Target, an ATP-dependent zinc protease from a Candidatus Saccharibacteria bacterium: MTQYQIIIGRNEELEFVDVAKNIPAKIDTGAYRSSVHCQSIDVVKKNGKDVLVVTLFGHPCAPETQEVTFKKFERVSVTNSFGKKERRYAVMMRVKLGSKIFTTPFTLADRSNTLMPVLIGRTFLQGRFMVDVAKSHLGQKRLDLRTRFGNRLGVKEEDYEK

Starting binder, a nanobody numbered sequentially along its chain: DVQLQESGGGLVQAGGSLRLSCAASGSTISDYLAGWWRQAPGKEREFVARIDPSGSTLLADSVKGRFTISIDSAENTLALQMNRLKPEDTAVYYCFAAQERVYWGQGTQVTVSS

Structure prediction before any mutation:
């Protein structure tokens, strides 16, 4: 079965499945990890185990908040653009872009000074998408690289065999 | 870049009205997604209202029917008309303007007493 590569723009709207629709995101090939804005993160004990209670969004471009509980989470080190390391919680989230749903890690961050509440990095993009920086809000199924245009564009199909 | 300065806060009786203003300099405010957030003591920031460059508005459910957001193009200001104020509306109100990044004002205090 041949894998398709979906072309997306530099900015897209995402659905976080069972959480929120129409969330704007920056598509950032320069970033390794994806991140999502949250207002608060609380670690609480339930049945002797730590869980995260997270207030997602609450950002100028995604103002409605959603409270979500994560039973599984990690603490990861992230190097910011100034070269300083910080520790963040990371969670797996189900994200719909176009007709497809992906489960991918997100770090939880304060993105209140950036235009987009969500940043999509290479952990999401790798093997799935190509980015057309001239486009914005392409969101859904636009161009399958295995169609009539794939071979004429010189895009290698083996990049998506995983 | 845009610089934002809030004004118009103060003390008001419940049921009263206030008009907040956010003066923009360095850029035309109507080119931005612009709006207001508020934060009461001990609470998370709460969305209040926004207006986009097309003039389309969005208000939080808690303020619909009581607050109106607008832009005065001649004065290059963003305004929030607050009517039928309640003690629950007590907060520091912050204006913002968003384009390639989000710019925030420093806030203005609104206190609603019974």
């Amino acid at each position: 079965m041949t894998q398709y590569q979906i072309i997306i723009g530099r900015n897209e709207e995402l659905e976080f499945v069972d959480v929120a629709k129409n969330i704007p995101a920056k598509i950032d090939t320069g970033a390794y990890r994806s991140s999502v804005h949250c207002q608060s993160i609380d670690v609480v004990k339930k049945n002797g185990k730590d869980v995260l209670v997270v207030t997602l969004f609450g950002h100028p471009c995604a103002p409605e908040t959603q409270e979500v509980t994560f039973k599984k989470f990690e603490r990861v080190s992230v190097t910011n653009s100034f070269g300083k390391k910080e520790r963040r919680y990371a969670v797996m989230m189900r994200v719909k872009l176009g007709s497809k749903i992906f489960t991918t890690p997100f770090t939880l961050a304060d993105r209140s000074n950036t235009l987009m509440p969500v940043l999509i990095g290479r952990t999401f993009l790798q093997g799935r998408f190509m980015v057309d920086v001239a486009k914005s809000h392409l969101g859904q199924k636009r161009l399958d690289l295995r169609t009539r245009f794939g071979n004429r564009l010189g895009v290698k199909e083996e990049d998506y065999e995983k | 870049d845009v610089q934002l300065q809030e004004s118009g806060g103060g003390l008001v009786q419940a049921g009263g009205s206030l008009r907040l203003s956010c003066a923009a300099s360095g850029s035309t405010i109507s080119d931005y997604l612009a709006g207001w957030w508020r934060q009461a003591p001990g609470k998370e920031r709460e969305f209040v209202a926004r207006i986009d460059p097309s003039g389309s508005t969005l208000l939080a459910d808690s303020v619909k029917g009581r607050f109106t957001i607008s832009i005065d193009s001649a004065e290059n200001t963003l305004a929030l008309q607050m009517n039928r104020l309640k003690p629950e509306d007590t907060a520091v109100y912050y204006c913002f303007a968003a384009q390639e990044r989000v710019y925030w004002g420093q806030g203005t205090q609104v206190t609603v007493s019974s």

All structures and outcomes here are computed predictions for the binding interface, not measurements.

## Round 1

Q: Classify the predicted effect on affinity of proline in place of the binder's Leu58, serine in place of Phe96 and threonine in place of Val102: enhancing, neutral or detrimental?

A: Strongly detrimental, so the starting design remains the reference. Phe96 and Val102, in CDR3, originally rest against target Pro60, and Val102 shares a backbone hydrogen bond with target Asn113. Leu58, in CDR2, grazes target Pro63. The variant cannot be placed reliably. Reduced nonpolar cover over Pro60 may contribute, but no mutation is isolated.

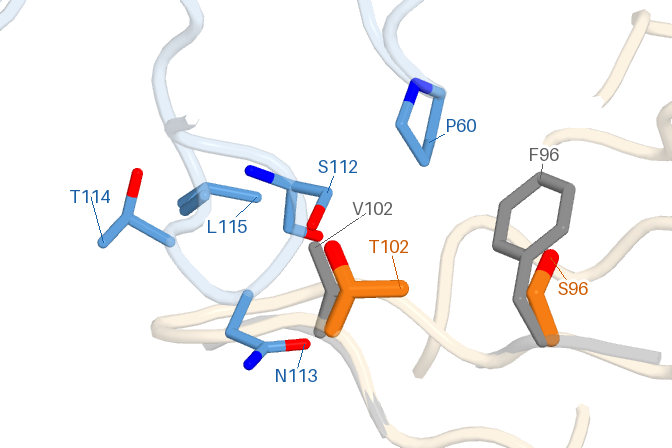
Thr102 and Ser96 overlaid on the reference pose near target Pro60 and Asn113, with old side chains gray, new ones orange and target residues blue. Dashes in these pictures mark polar contacts in a single prediction; a bond that most other predictions lack is treated as absent in the text.

## Round 2

Q: Do threonine in place of Leu33, aspartate in place of Glu100 and histidine in place of Arg101 tighten or loosen the modelled complex?

A: They loosen it greatly, leaving no dependable pose. In the reference, Leu33 in CDR1 skims target Pro60 and Cys61, while both CDR3 residues brush target Leu115. Such light contacts do not explain the loss.

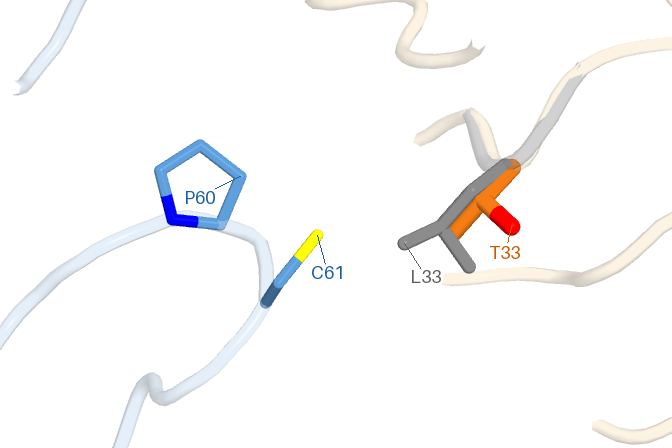
Thr33 overlaid on the reference pose near target Pro60 and Cys61.

## Round 3

Q: Judge the variant with lysine in place of Pro53: does predicted binding drop?

A: No, it climbs, and this becomes the reference. Neither residue at this CDR2 position touches the target consistently, so contacts leave the gain unexplained.

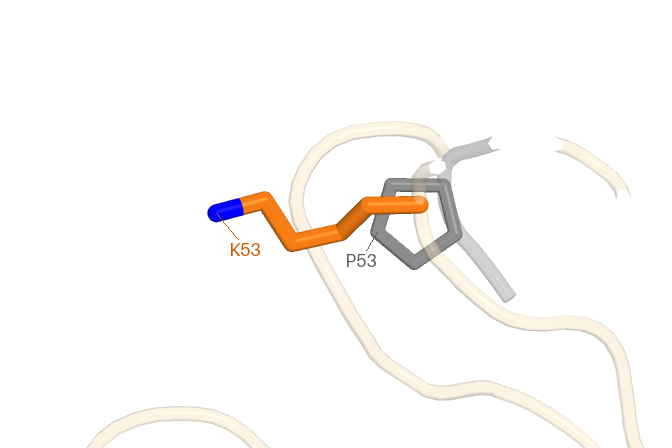
Lysine in place of Pro53, with no target residue close enough to show.

## Round 4

Q: Would the binder be expected to bind better or worse with lysine in place of Gln99?

A: Better, and Lys99 joins the reference. Both residues, in CDR3, only graze target Leu115. Positive charge may suit the nearby target Asp159, though no salt bridge appears.

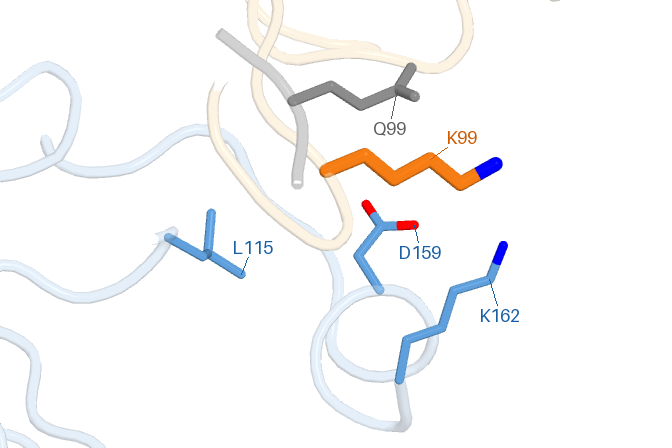
Lysine in place of Gln99, with target Leu115, Asp159 and Lys162.

## Round 5

Q: Is asparagine in place of Asp52 predicted to be affinity-enhancing, affinity-reducing or neutral?

A: Sharply affinity-reducing, so Asp52 stays. This CDR2 aspartate has no lasting target contact, whereas asparagine hydrogen-bonds to the backbone of target Gly154. The contacts do not account for the drop, but the lost charge might matter.

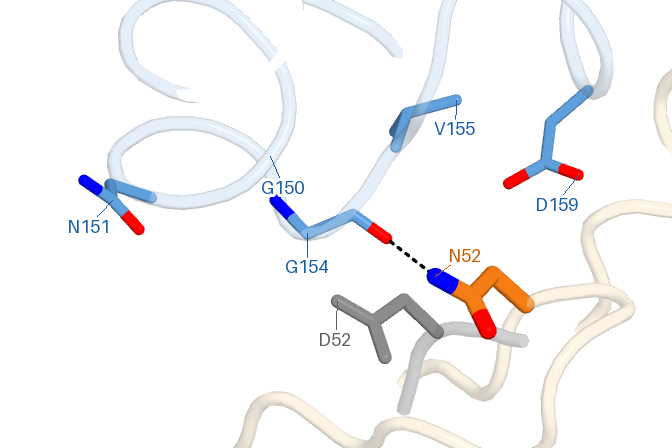
Asparagine in place of Asp52, with target Gly154 and Val155.

## Round 6

Q: Do leucine in place of Phe96, tryptophan in place of Lys99 and asparagine in place of Val102 compromise predicted recognition of the target?

A: Yes, severely, and the reference stands. No trustworthy pose emerges. As in round 1, two CDR3 residues covering target Pro60 change, which suggests a sensitive patch, although the bulky tryptophan could also contribute.

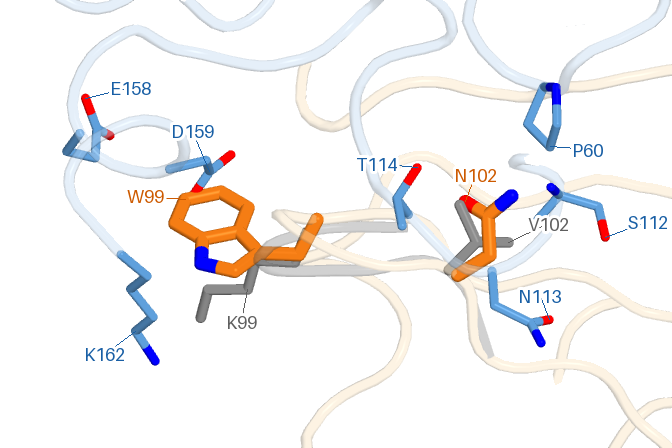
Asn102 and Trp99 overlaid on the reference pose near target Pro60, Asn113 and Asp159.

## Round 7

Q: Classify the computed effect on affinity of proline in place of Lys53: enhancing, neutral or detrimental?

A: About neutral, and the reference keeps Lys53. Lysine here just reaches target Glu158, while proline makes no regular contact. Its advantage in round 3 does not reappear with Lys99 present.

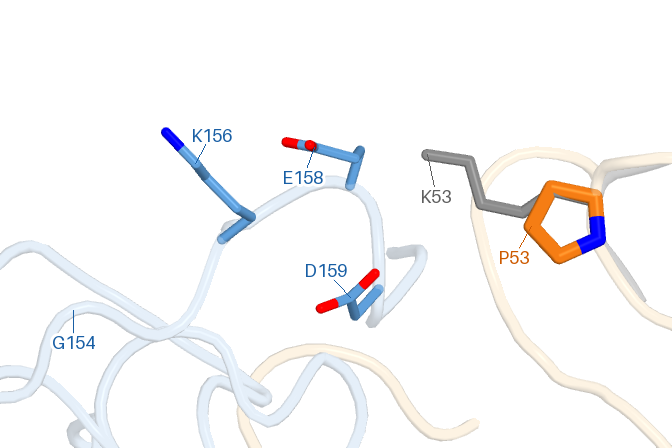
Proline in place of Lys53, with target Glu158 and Asp159.

## Round 8

Q: In the model, do phenylalanine in place of Tyr32, threonine in place of Ala34 and glycine in place of Glu100 tighten or loosen the complex?

A: They tighten it, and all three enter the reference. Where Glu100 only brushes target Leu115, Gly100 forms a backbone-to-backbone hydrogen bond with target Tyr160. In CDR1, Phe32 gains a faint contact with that tyrosine, and position 34 still has no steady partner.

Binder Leu33 now also lies against Tyr160, while binder Lys53 hydrogen-bonds to the backbone of target Asp159 and, through its own backbone, to Tyr160. Small, flexible glycine may let this target segment approach, though the mutations are not tested separately.

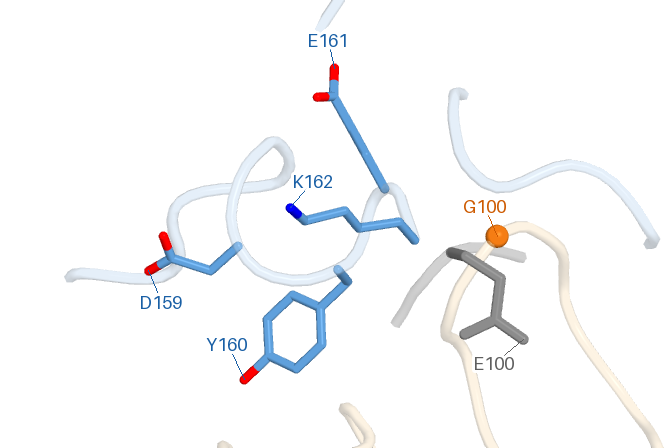
Glycine in place of Glu100, with target Asp159 through Lys162.

## Round 9

Q: Judge the variant with aspartate in place of Gly100: does modelled binding drop?

A: Yes, it drops, so Gly100 stays. Aspartate trades the backbone bond to target Tyr160 for a glancing contact with target Leu115. The contacts just gained by binder Leu33 and Lys53 vanish too, supporting the idea that glycine makes room for them.

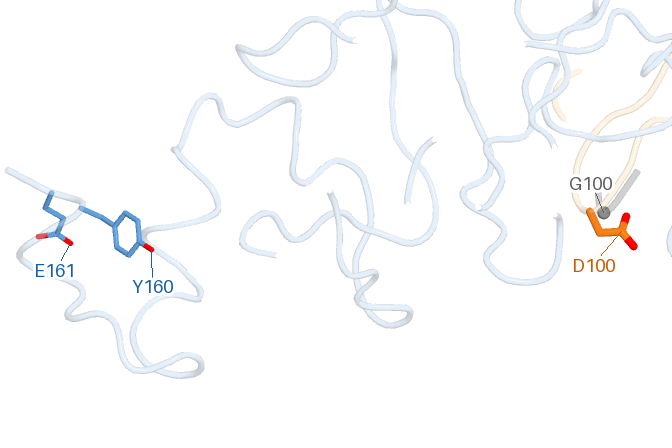
Aspartate in place of Gly100, with target Tyr160 and Glu161.

## Round 10

Q: Is predicted binding better or worse with isoleucine in place of Leu33, tyrosine in place of Thr57 and glutamate in place of Leu58?

A: Much worse, and none is kept. The binder shifts, and residue 33 leaves target Tyr160 to lie along target Leu153 through Val155. In CDR2, residue 57 loses its light touch on Leu153, residue 58 leaves target Phe149, and Lys53 loses its hydrogen bonds. Charged glutamate probably suits Phe149 poorly, but its share of the loss is unknown.

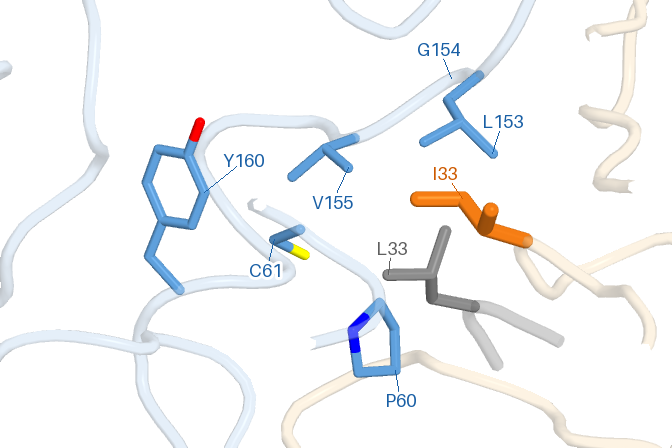
Isoleucine in place of Leu33, with target Leu153, Val155 and Tyr160.

## Round 11

Q: Classify leucine in place of Phe96, as modelled: affinity-enhancing, affinity-reducing or neutral?

A: Strongly affinity-reducing, so Phe96 stays. Leucine still meets target Pro60, and binder Arg50 gains contact with target Leu153. Aromatic rings stack well against proline, so nonpolar character alone may be insufficient here.

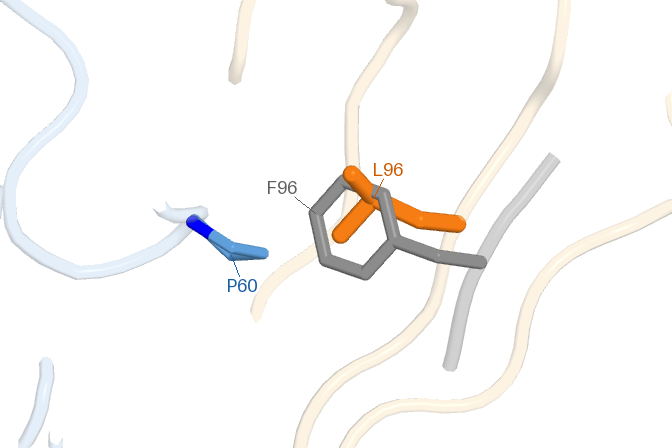
Leucine in place of Phe96, with target Pro60.

## Round 12

Q: Does serine in place of Phe32 compromise predicted recognition?

A: No, recognition is essentially unaffected, and the reference keeps Phe32. Both residues only skim target Tyr160, so the binder's ring seems dispensable.

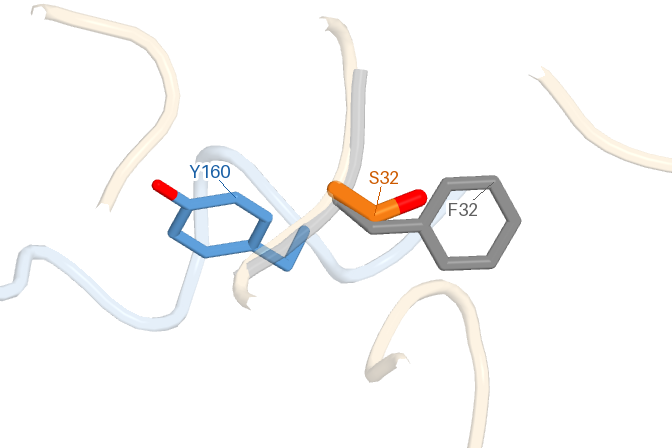
Serine in place of Phe32, with target Tyr160.

## Round 13

Q: Is the expected effect on affinity of aspartate in place of Phe32 enhancing, neutral or detrimental?

A: Highly detrimental, and Phe32 stays. The pose moves: residue 32 loses touch with target Tyr160, binder Leu33 leaves target Val155 and Tyr160, and binder Glu44 loses its hydrogen bond to target Thr55. Since serine is tolerated, the likelier problem is negative charge near an acidic stretch of the target.

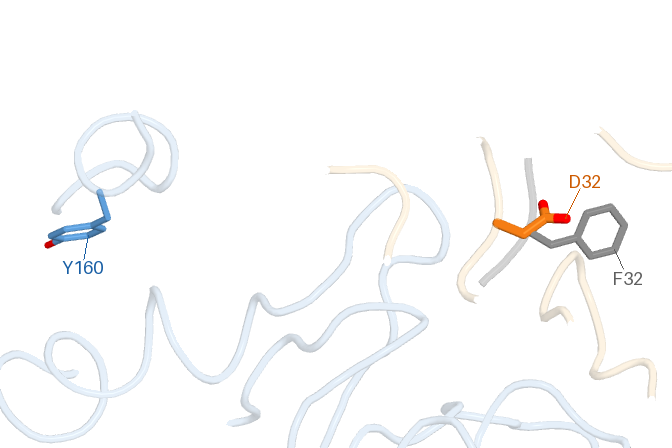
Aspartate in place of Phe32, with target Tyr160.

## Round 14

Q: Do serine in place of Arg50, tyrosine in place of Lys99 and valine in place of Gly100 tighten or loosen the computed complex?

A: They loosen it considerably and are discarded. The binder repositions, and residue 50 in CDR2 loses its hydrogen bond to the backbone of target Pro60. Residue 99 moves from target Tyr160 and Lys162 to Val155. Val100 touches Tyr160 but lacks glycine's backbone bond. Any of these changes could contribute.

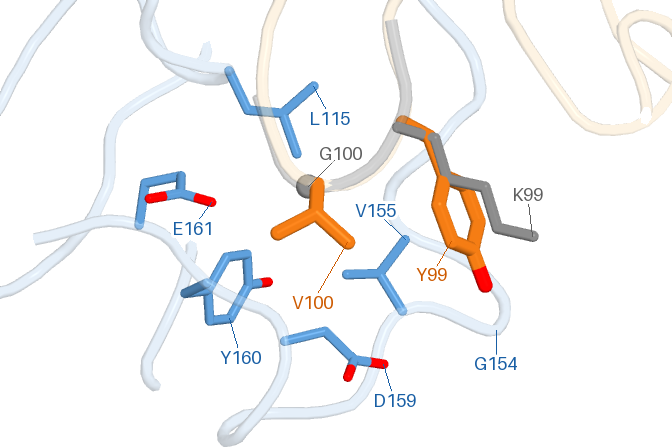
Val100 and Tyr99 near target Val155 and Tyr160, with the reference binder overlaid on the new pose.

## Round 15

Q: Judge serine in place of Leu33, alanine in place of Thr57 and methionine in place of Phe96: does predicted binding drop?

A: Yes, steeply, and the reference is unchanged. In an altered pose, Ser33 hydrogen-bonds to the backbone of target Leu153 instead of covering target Val155 and Tyr160. Ala57 loses threonine's faint contact with Leu153, and residue 96 leaves target Pro60 for that leucine. Binder Trp37 also parts from target Gly58 and His59. The new contacts apparently cannot replace the old.

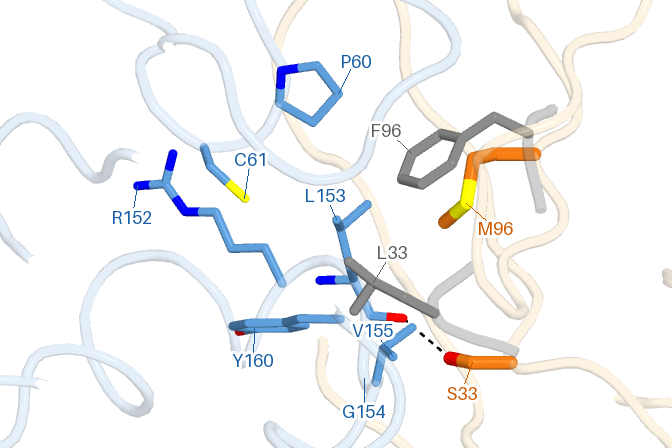
Ser33 and Met96, with target Pro60, Leu153 and Tyr160.

## Round 16

Q: Would the modelled binder bind better or worse with glycine in place of Asp52?

A: Worse, so Asp52 stays. Its light contacts with target Leu153, Val155 and Tyr160 disappear, as does the bond from binder Lys53 to target Asp159. Since asparagine also fares poorly, the carboxylate may help organize CDR2.

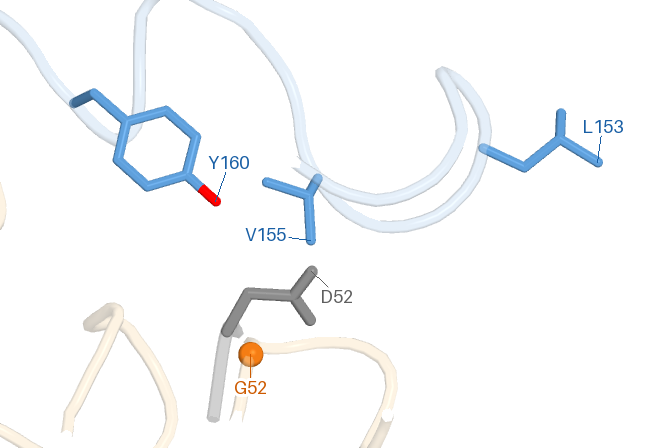
Glycine in place of Asp52, with target Leu153, Val155 and Tyr160.

## What the predictions favor

The best design, from round 8, carries Phe32, Thr34, Lys53, Lys99 and Gly100, and is predicted to bind far better than the start: DVQLQESGGGLVQAGGSLRLSCAASGSTISDFLTGWWRQAPGKEREFVARIDKSGSTLLADSVKGRFTISIDSAENTLALQMNRLKPEDTAVYYCFAAKGRVYWGQGTQVTVSS

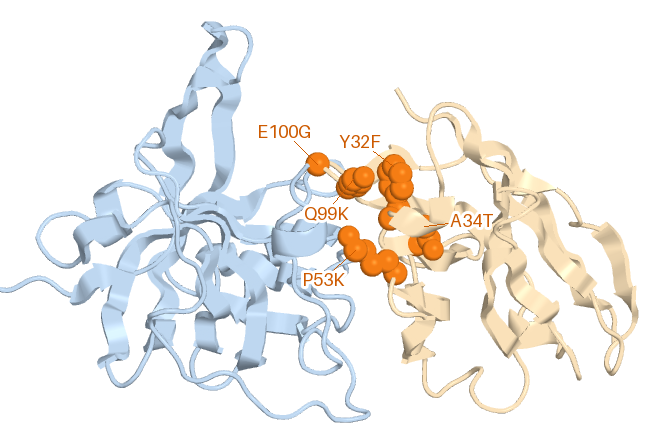
The final complex, with the target pale blue, the binder pale orange and mutated side chains as orange spheres.

The predictions favor surrounding target Pro60 with the binder's aromatic Phe96, nonpolar Val102, hydrogen-bonding Arg50 and framework Trp37 and Trp104. Binder Val102 and Trp104 also bond to target Asn113. Unvaried framework residues extend the interface: Glu44 and Arg45 hydrogen-bond to target strands, and Phe47 meets target Pro63.

Around target Tyr160, they favor a binder with glycine at 100, leucine at 33, lysines at 53 and 99, and aspartate at 52, while nonpolar Leu58 covers target Phe149. They disfavor leucine at 96, aspartate at 32 or 100, and asparagine or glycine at 52.